Q: What is the target?

A: It is the regulatory protein MarR from Sphingobium, or possibly one domain of it. The binder is a 65-residue minibinder built from three helices.

Q: These are the starting sequences.

Target: MLTKRTNWVQDAIQSALEANGVSSLTRGQLFVIANVAAGETRAADIARNLGISRQAVSQIIAELAERDFIEVSEDPQDRRVRIVVLKSGLGEGDEICSRIFQEIERELLARIGLRRLKNLYDALEAEWGEPPEIGALSAQDETADGVAIAM

Starting binder: SPARRRFRRLGLLALRFLLRSGRDPGLGFIAFQFFRVSARDDDDARLERNERILRKIIERMERAA

Co-folded model of the target and the binder:
Amino acid sequence: MLTKRTNWVQDAIQSALEANGVSSLTRGQLFVIANVAAGETRAADIARNLGISRQAVSQIIAELAERDFIEVSEDPQDRRVRIVVLKSGLGEGDEICSRIFQEIERELLARIGLRRLKNLYDALEAEWGEPPEIGALSAQDETADGVAIAM
Amino acid sequence: SPARRRFRRLGLLALRFLLRSGRDPGLGFIAFQFFRVSARDDDDARLERNERILRKIIERMERAA
């Protein structure tokens, strides 16, 4: 159920990006920008985390900066050190993302109604706690229902 | 695997922030896209690395909220 719903959201996002002429991030671009989003500021650290060359990361950083997703600047304490951060608001990318999510929400409202949409948000916002520790599971044994249950 | 189970939970949290993204829709977008692409990975070591990355993004979204 949940996997089908995340696939539904992804398909809607992908469709909206294509309709607006916004090219998807490549796998490399996505993995680099995810590291920047996680707080990594140095190309060498990103390269180590991803297991790819520093030169490859530097090229991807240049592509992301050209697309206005990130900023490259100098470290104020050492101007020879380059720092990479997400661009505030992601430029036009942030506005387009906001519009996409508003359209997805509007479509859900039209299909399932306000009450169910509110219930979905309440469930997603609820405290789920830590994931349960589920041990090894076996297929249900057909004999578990039989005479072997002599209790 | 334990890593795949934790990664899936983080994906649900990324979806939660994506649908409520009023302040930082870019972080929600990056988190959800990264989850989706990374979830197809079969290598447990790469899943554990990607889990750490995704968790840090979600933590930053929680602090910003």

Where does the binder sit?

A: On a largely helical surface. Its helix 1 runs along the target's Tyr121 to Trp128. Helix 2 lies against hydrophobic target residues such as Ile13, Phe31 and Phe101, and helix 3 covers the target's Ala34, Ala37 and Ala38. Every structure here, and every gain, loss or tie, is a computed estimate rather than a measurement.

Q: What comes of changing the binder's arginine 9 to tryptophan?

A: Predicted binding is about the same, so the starting design stays. In helix 1, Arg9 hydrogen bonds to the backbone of the target's Gly129. Tryptophan instead lies against Trp128, Pro131 and Pro132 in that loop, apparently an even trade of polar for nonpolar contact.

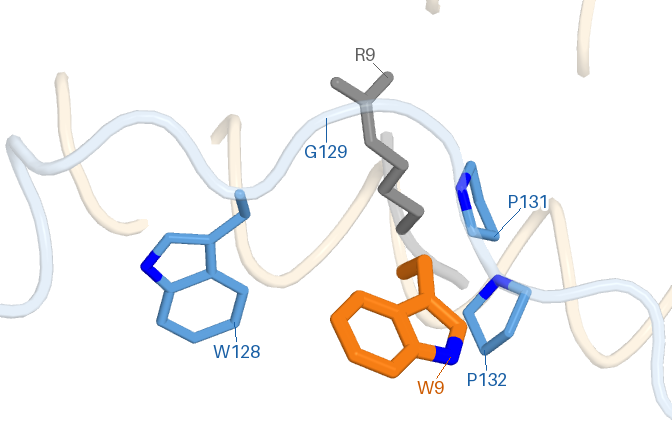
Arginine 9 to tryptophan near the target's Trp128, Gly129, Pro131 and Pro132, with the old side chain gray, the new one orange and target residues blue. These views use one predicted model apiece and draw its polar contacts as dashes; a bond that most other predictions lack is treated as absent in the text.

Q: And isoleucine 53 to threonine, in helix 3?

A: This variant ranks higher and becomes the best design so far. Isoleucine touches the target's Ala34 and Asn35, while threonine keeps only Ala34. A smaller, more polar residue may suit this spot, but the contacts don't explain the gain, since some also disappear along helix 2.

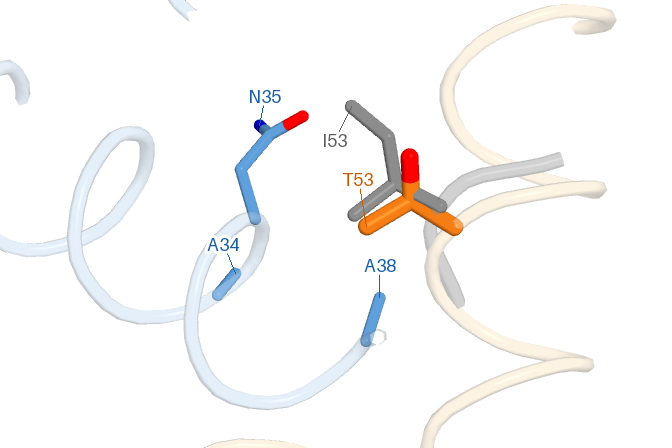
Isoleucine 53 to threonine beside the target's Ala34, Asn35 and Ala38.

Q: What about asparagine 50 to phenylalanine with isoleucine 57 to valine?

A: Predicted binding is much weaker, and the pair is dropped. Asn50 only grazes the target's Phe31, while Ile57 covers its Ala34, Ala37 and Ala38. The variant cannot be placed reliably on the target, so added bulk at 50 and lost bulk at 57 both remain possible causes.

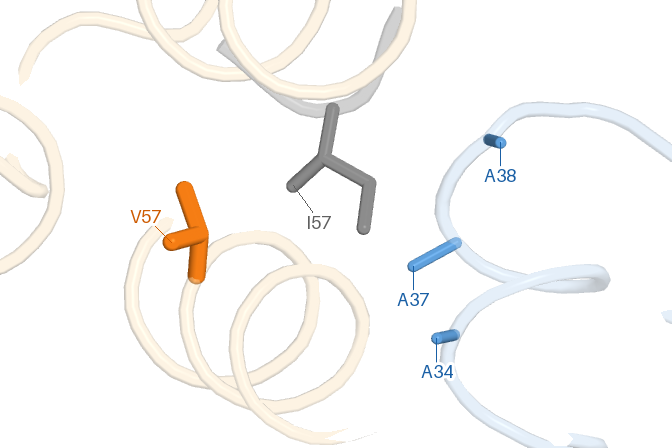
Isoleucine 57 to valine, laid onto the earlier design's pose, with the target's Ala34, Ala37 and Ala38.

Q: How does arginine 9 to leucine fare with arginine 60 to tyrosine?

A: It ranks lower than the best design so far. Leu9 touches the target's Trp128 and Pro131 but cannot bond to Gly129. In helix 3, Tyr60 makes no lasting contact, whereas arginine hydrogen bonds to the backbone of the target's Ala37. Either loss could matter.

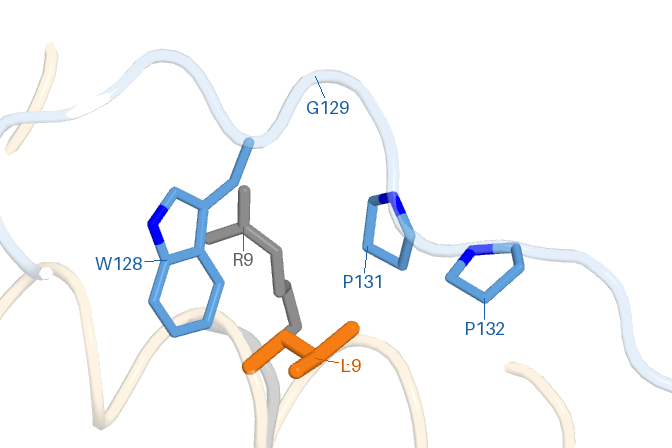
Arginine 9 to leucine near the target's Trp128, Gly129 and Pro131.

Q: What does arginine 20 to phenylalanine do?

A: It is predicted to diminish binding, so arginine stays. From the loop after helix 1, Arg20 rests on the target's Tyr121 and forms a salt bridge with Glu125. Phenylalanine touches both but has no charge to offer the glutamate, which probably explains the decline.

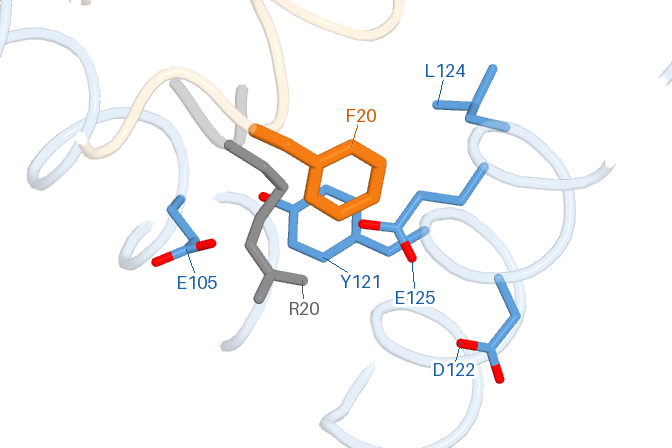
Arginine 20 to phenylalanine with the target's Tyr121 and Glu125.

Q: And isoleucine 30 to leucine with lysine 56 to arginine?

A: Predicted binding is weaker, and neither is kept. In helix 2, Ile30 fits against the target's Ile33, Ala34 and Ala37, whereas leucine holds only Ile33. Arg56 keeps contact with the target's Ala38 and adds a salt bridge to Glu40. The altered branching at 30 looks the likelier cause, though it is not tested alone.

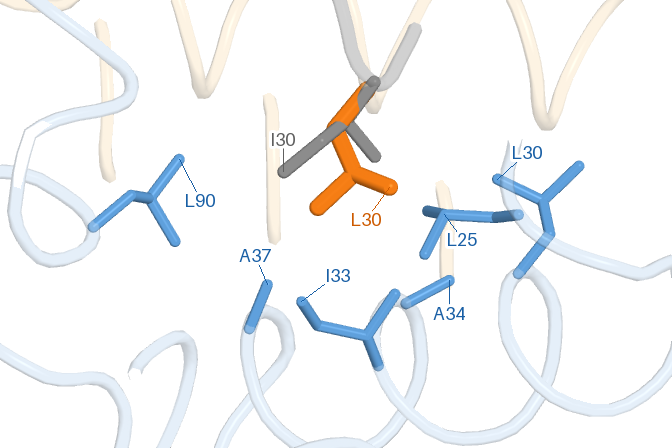
Isoleucine 30 to leucine among the target's Ile33, Ala34 and Ala37.

Q: What happens with leucine 12 to tyrosine and phenylalanine 32 to isoleucine?

A: The variant ranks far lower and is set aside. Leu12 nestles against the target's Leu2 and Trp128, while tyrosine merely brushes Thr3 and Thr6. Phe32 spans the target's Thr6, Val9, Gln10 and Ile13, but isoleucine reaches only Gln10. The binder's Gln33 also loses its hydrogen bond to Gln10. Both new side chains seem to fit less well.

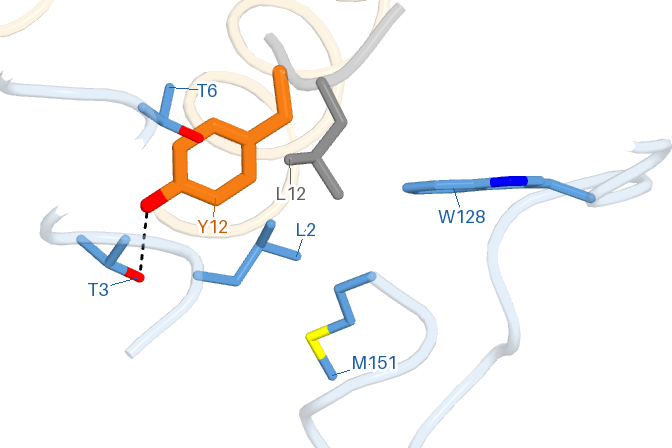
Leucine 12 to tyrosine near the target's Leu2, Thr3, Thr6 and Trp128.

Q: How about arginine 16 to asparagine with arginine 60 to isoleucine?

A: Together they are predicted to diminish binding, and both arginines stay. Asn16 preserves contact with the target's Leu124 and Glu125 and adds a hydrogen bond to the Tyr121 backbone. Ile60 touches the target's Ala38 but cannot bond to Ala37, which makes it the more plausible cause.

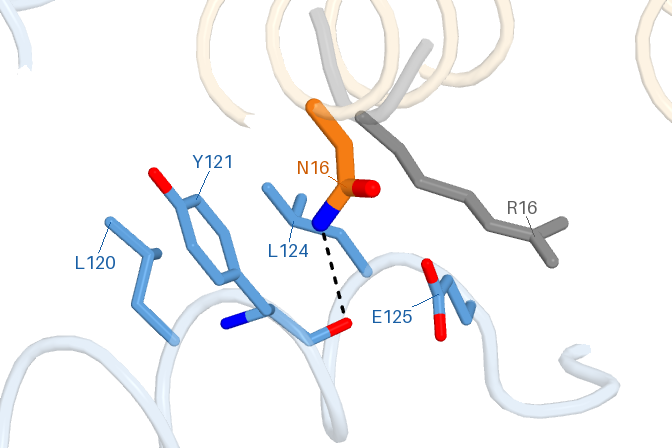
Arginine 16 to asparagine with the target's Tyr121, Leu124 and Glu125.

Q: And arginine 9 to glutamate with leucine 27 to alanine?

A: Predicted binding is far weaker, so these are discarded. Glu9 gives up the target's Trp128 and Gly129 and hardly reaches Pro131. Its negative charge may be unwelcome near the target's Glu130. Leu27 only skims the target's Ala37, Leu86 and Leu90, and alanine skims just Leu86, but that change could contribute too.

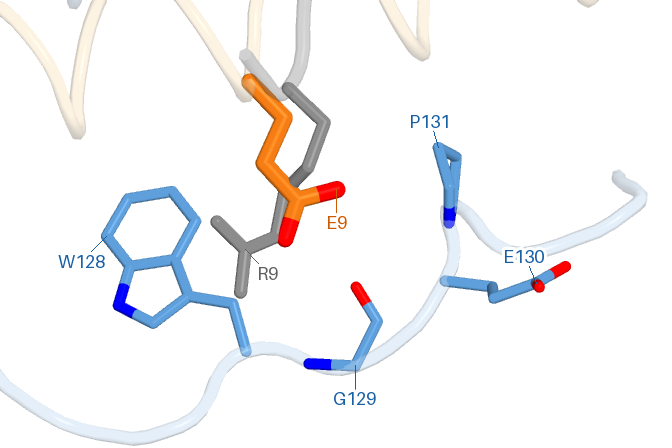
Arginine 9 to glutamate near the target's Trp128, Gly129, Glu130 and Pro131.

Q: What is the effect of phenylalanine 34 to tyrosine?

A: It ranks lower, so phenylalanine remains. Both rings sit against the target's Phe31 and Ala34, and tyrosine also reaches Leu30. The extra contact does not explain a decline, but the hydroxyl may be costly to bury in this nonpolar patch without a hydrogen-bond partner.

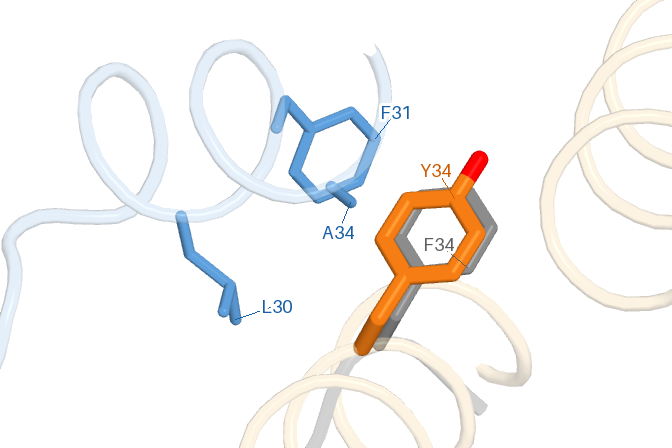
Phenylalanine 34 to tyrosine beside the target's Leu30, Phe31 and Ala34.

Q: What about proline 25 to tyrosine with glycine 26 to methionine?

A: The pair is predicted to diminish binding sharply and is not kept. At the start of helix 2, Pro25 sits against the target's Asp94, Cys97, Ser98 and Phe101, and the Gly26 backbone hydrogen bonds to Asp94. Both Asp94 contacts vanish, although Met26 reaches the target's Leu90. This corner may need compact residues.

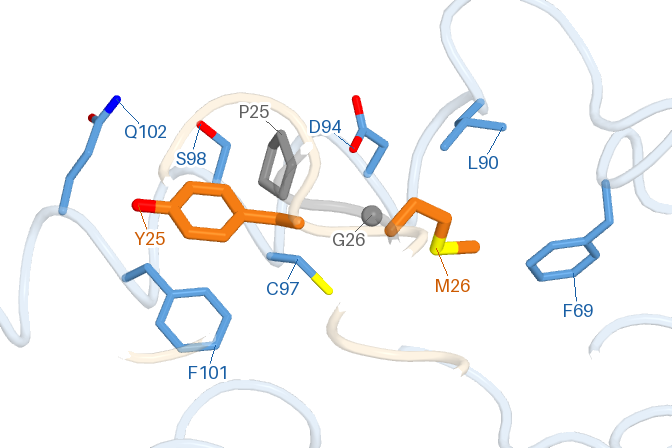
Proline 25 to tyrosine and glycine 26 to methionine with the target's Leu90, Asp94, Cys97, Ser98 and Phe101.

Q: And arginine 5 to phenylalanine with leucine 18 to methionine?

A: Predicted binding is stronger, making this the best design so far. Arg5 has no consistent partner, while phenylalanine lies against the target's Trp128 and Pro131, natural partners for an aromatic ring. Flexible Met18 keeps the target's Phe101 and adds Ile13. The binder's Arg9 now bonds to the target backbone at Leu124 and Ala126, though some other helix 1 contacts fade. Either change may be responsible.

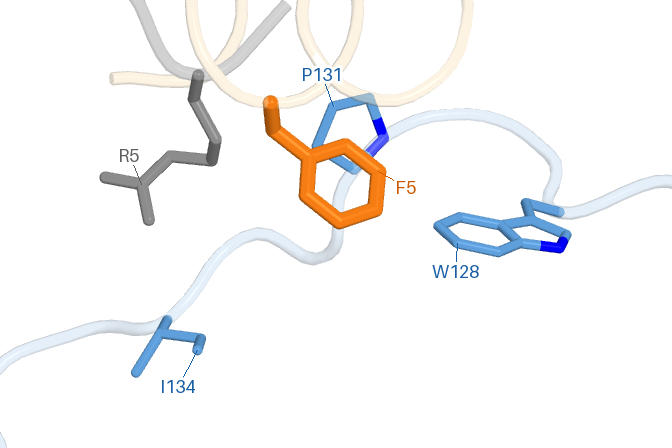
Arginine 5 to phenylalanine near the target's Trp128 and Pro131.

Q: What does arginine 60 to valine do?

A: The variant ranks much lower, so arginine is retained. Here Arg60 hydrogen bonds to the backbone of the target's Val36 and Ala37. Valine scarcely meets Ala37, and the binder shifts position. This single change suggests that the long hydrogen-bond donor is an anchor, consistent with the tyrosine and isoleucine variants.

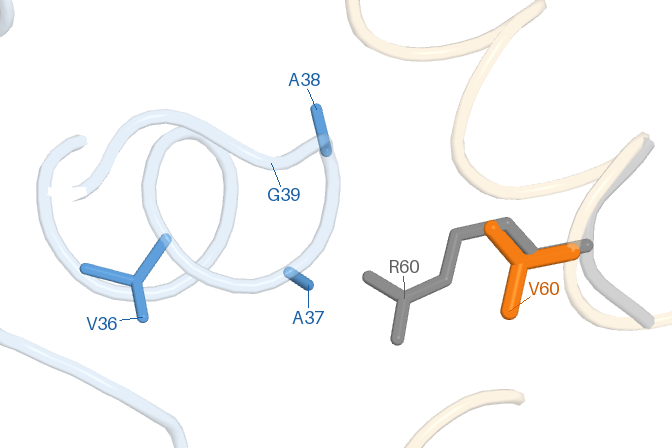
Arginine 60 to valine beside the target's Val36, Ala37 and Ala38.

Q: How about arginine 16 to serine with arginine 36 to glutamine?

A: They are predicted to boost binding, and both join the best design so far. Ser16 replaces a salt bridge to the target's Glu125 with a hydrogen bond and touches Leu124, while the binder's Arg20 regains its salt bridge to Glu125. Gln36 keeps arginine's hydrogen bond to the target's Asn7 and adds one to Thr6. Shorter polar residues may fit more neatly, but the credit cannot be divided.

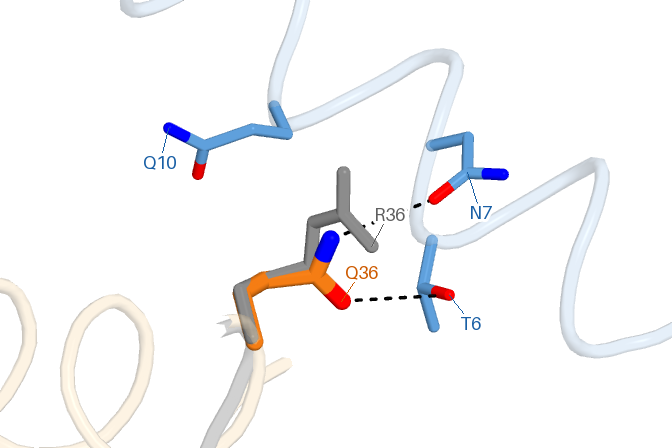
Arginine 36 to glutamine with the target's Thr6, Asn7 and Gln10.

Q: And proline 2 to lysine with valine 37 to alanine?

A: Predicted binding is essentially unchanged, and the best design so far stands. Pro2 just grazes the target's Pro131, whereas lysine rests on it and forms a salt bridge with Glu133. Ala37 trades valine's contacts with the target's Arg27, Leu30 and Phe31 for a backbone hydrogen bond to Arg27. A gain and a loss may cancel.

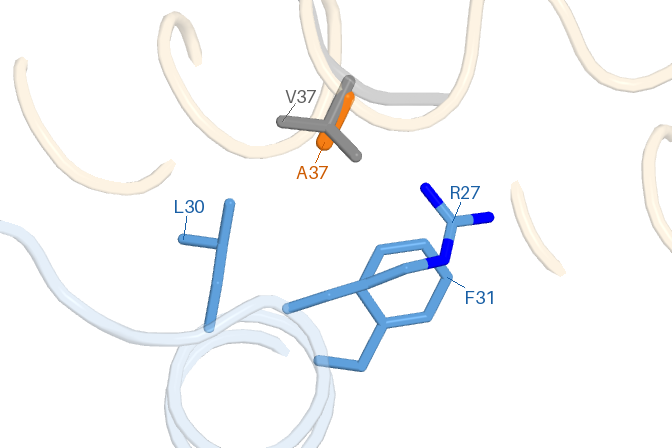
Valine 37 to alanine near the target's Arg27, Leu30 and Phe31.

Q: What comes of leucine 19 to tyrosine with phenylalanine 29 to tryptophan?

A: Predicted binding is much weaker, so neither carries forward. Tyr19 keeps the target's Ile104 and Tyr121 and adds Phe101 and Glu105. Trp29 retains the target's Cys97 and Phe101 but exchanges Ile13 and Leu17 for Leu25. The larger side chains may crowd each other around Phe101.

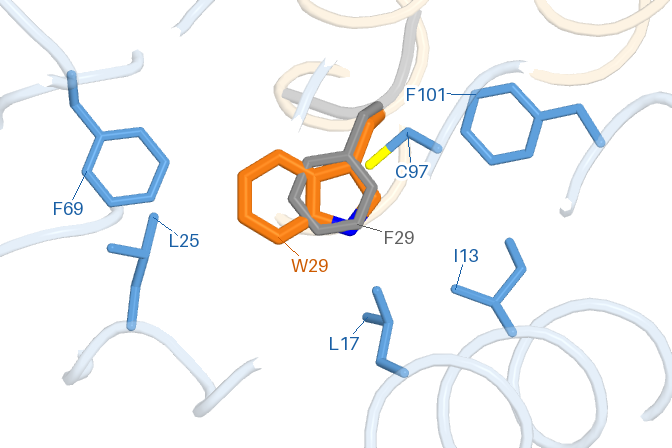
Phenylalanine 29 to tryptophan among the target's Ile13, Leu17, Leu25, Cys97 and Phe101.

Q: What about phenylalanine 35 to leucine?

A: It is predicted to diminish binding greatly, and phenylalanine stays. Phe35 touches only the target's Thr6, which leucine does not hold. Yet the binder's Met18 also loses the target's Ile13, Phe29 loses Phe101, and Gln36 loses its bond to Thr6. The ring may therefore help position the surrounding interface.

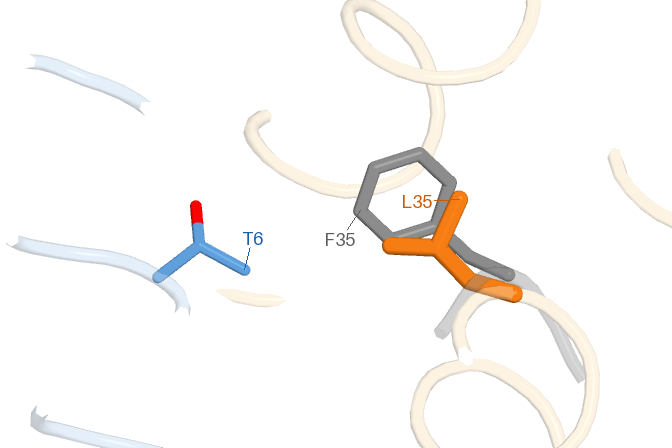
Phenylalanine 35 to leucine beside the target's Thr6.

Q: And glycine 26 to tyrosine with isoleucine 57 to proline?

A: This variant ranks far lower and is dropped. No dependable bound arrangement emerges to preserve Gly26's bond to the target's Asp94 or Ile57's cover of the target's alanines. Tyrosine may be too bulky, and proline tends to break helices, so either could be responsible.

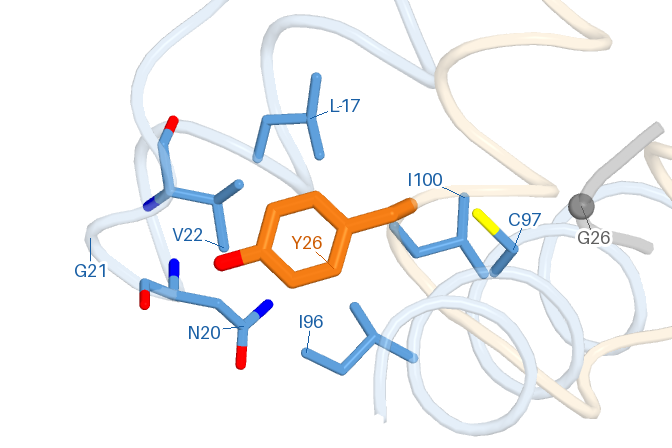
Glycine 26 to tyrosine, laid onto the earlier design's pose, with the target's Leu17, Ile96, Cys97 and Ile100.

Q: Which design is best overall?

A: The one combining isoleucine 53 to threonine, arginine 5 to phenylalanine, leucine 18 to methionine, arginine 16 to serine and arginine 36 to glutamine. Its predicted binding is far stronger than the starting design's, and its interface is modelled with confidence.

Final binder: SPARFRFRRLGLLALSFMLRSGRDPGLGFIAFQFFQVSARDDDDARLERNERTLRKIIERMERAA

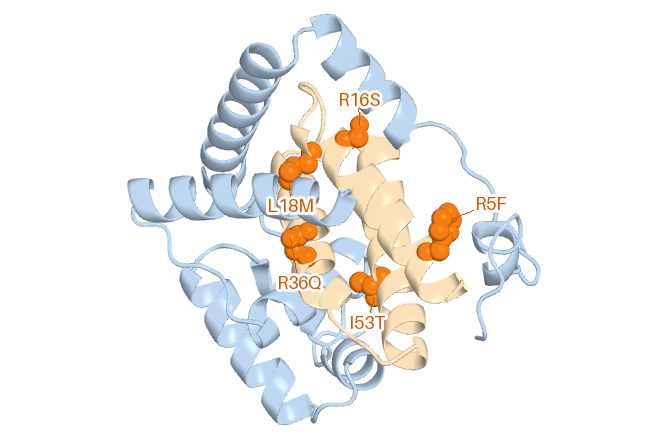
The whole final complex, with the target pale blue, the binder pale orange and side chains that differ from the start as orange spheres.

Q: What does this target want from a binder?

A: The predictions favor a closely fitted hydrophobic helix 2, with phenylalanine at binder positions 29, 32, 34 and 35, isoleucine at 30, and compact Pro25 and Gly26 at its start. Beside it, they favor nonpolar Phe5, Leu12, Met18, Leu19 and Ile57, and the smaller Thr53.

Around that core, they favor Arg60 for the target backbone at Ala37, Arg20 and Ser16 for the target's Glu125, and Gln36 for its Thr6 and Asn7. Binder position 9 accepts arginine or tryptophan.

They argue against replacing Arg20 or Arg60 with hydrophobic residues, adding a hydroxyl at 34 or removing the ring at 35. Negative charge at 9, added bulk at 25, 26 or 29, and proline in helix 3 also look unfavorable, although those lessons, like many of the preferences above, rest on paired changes.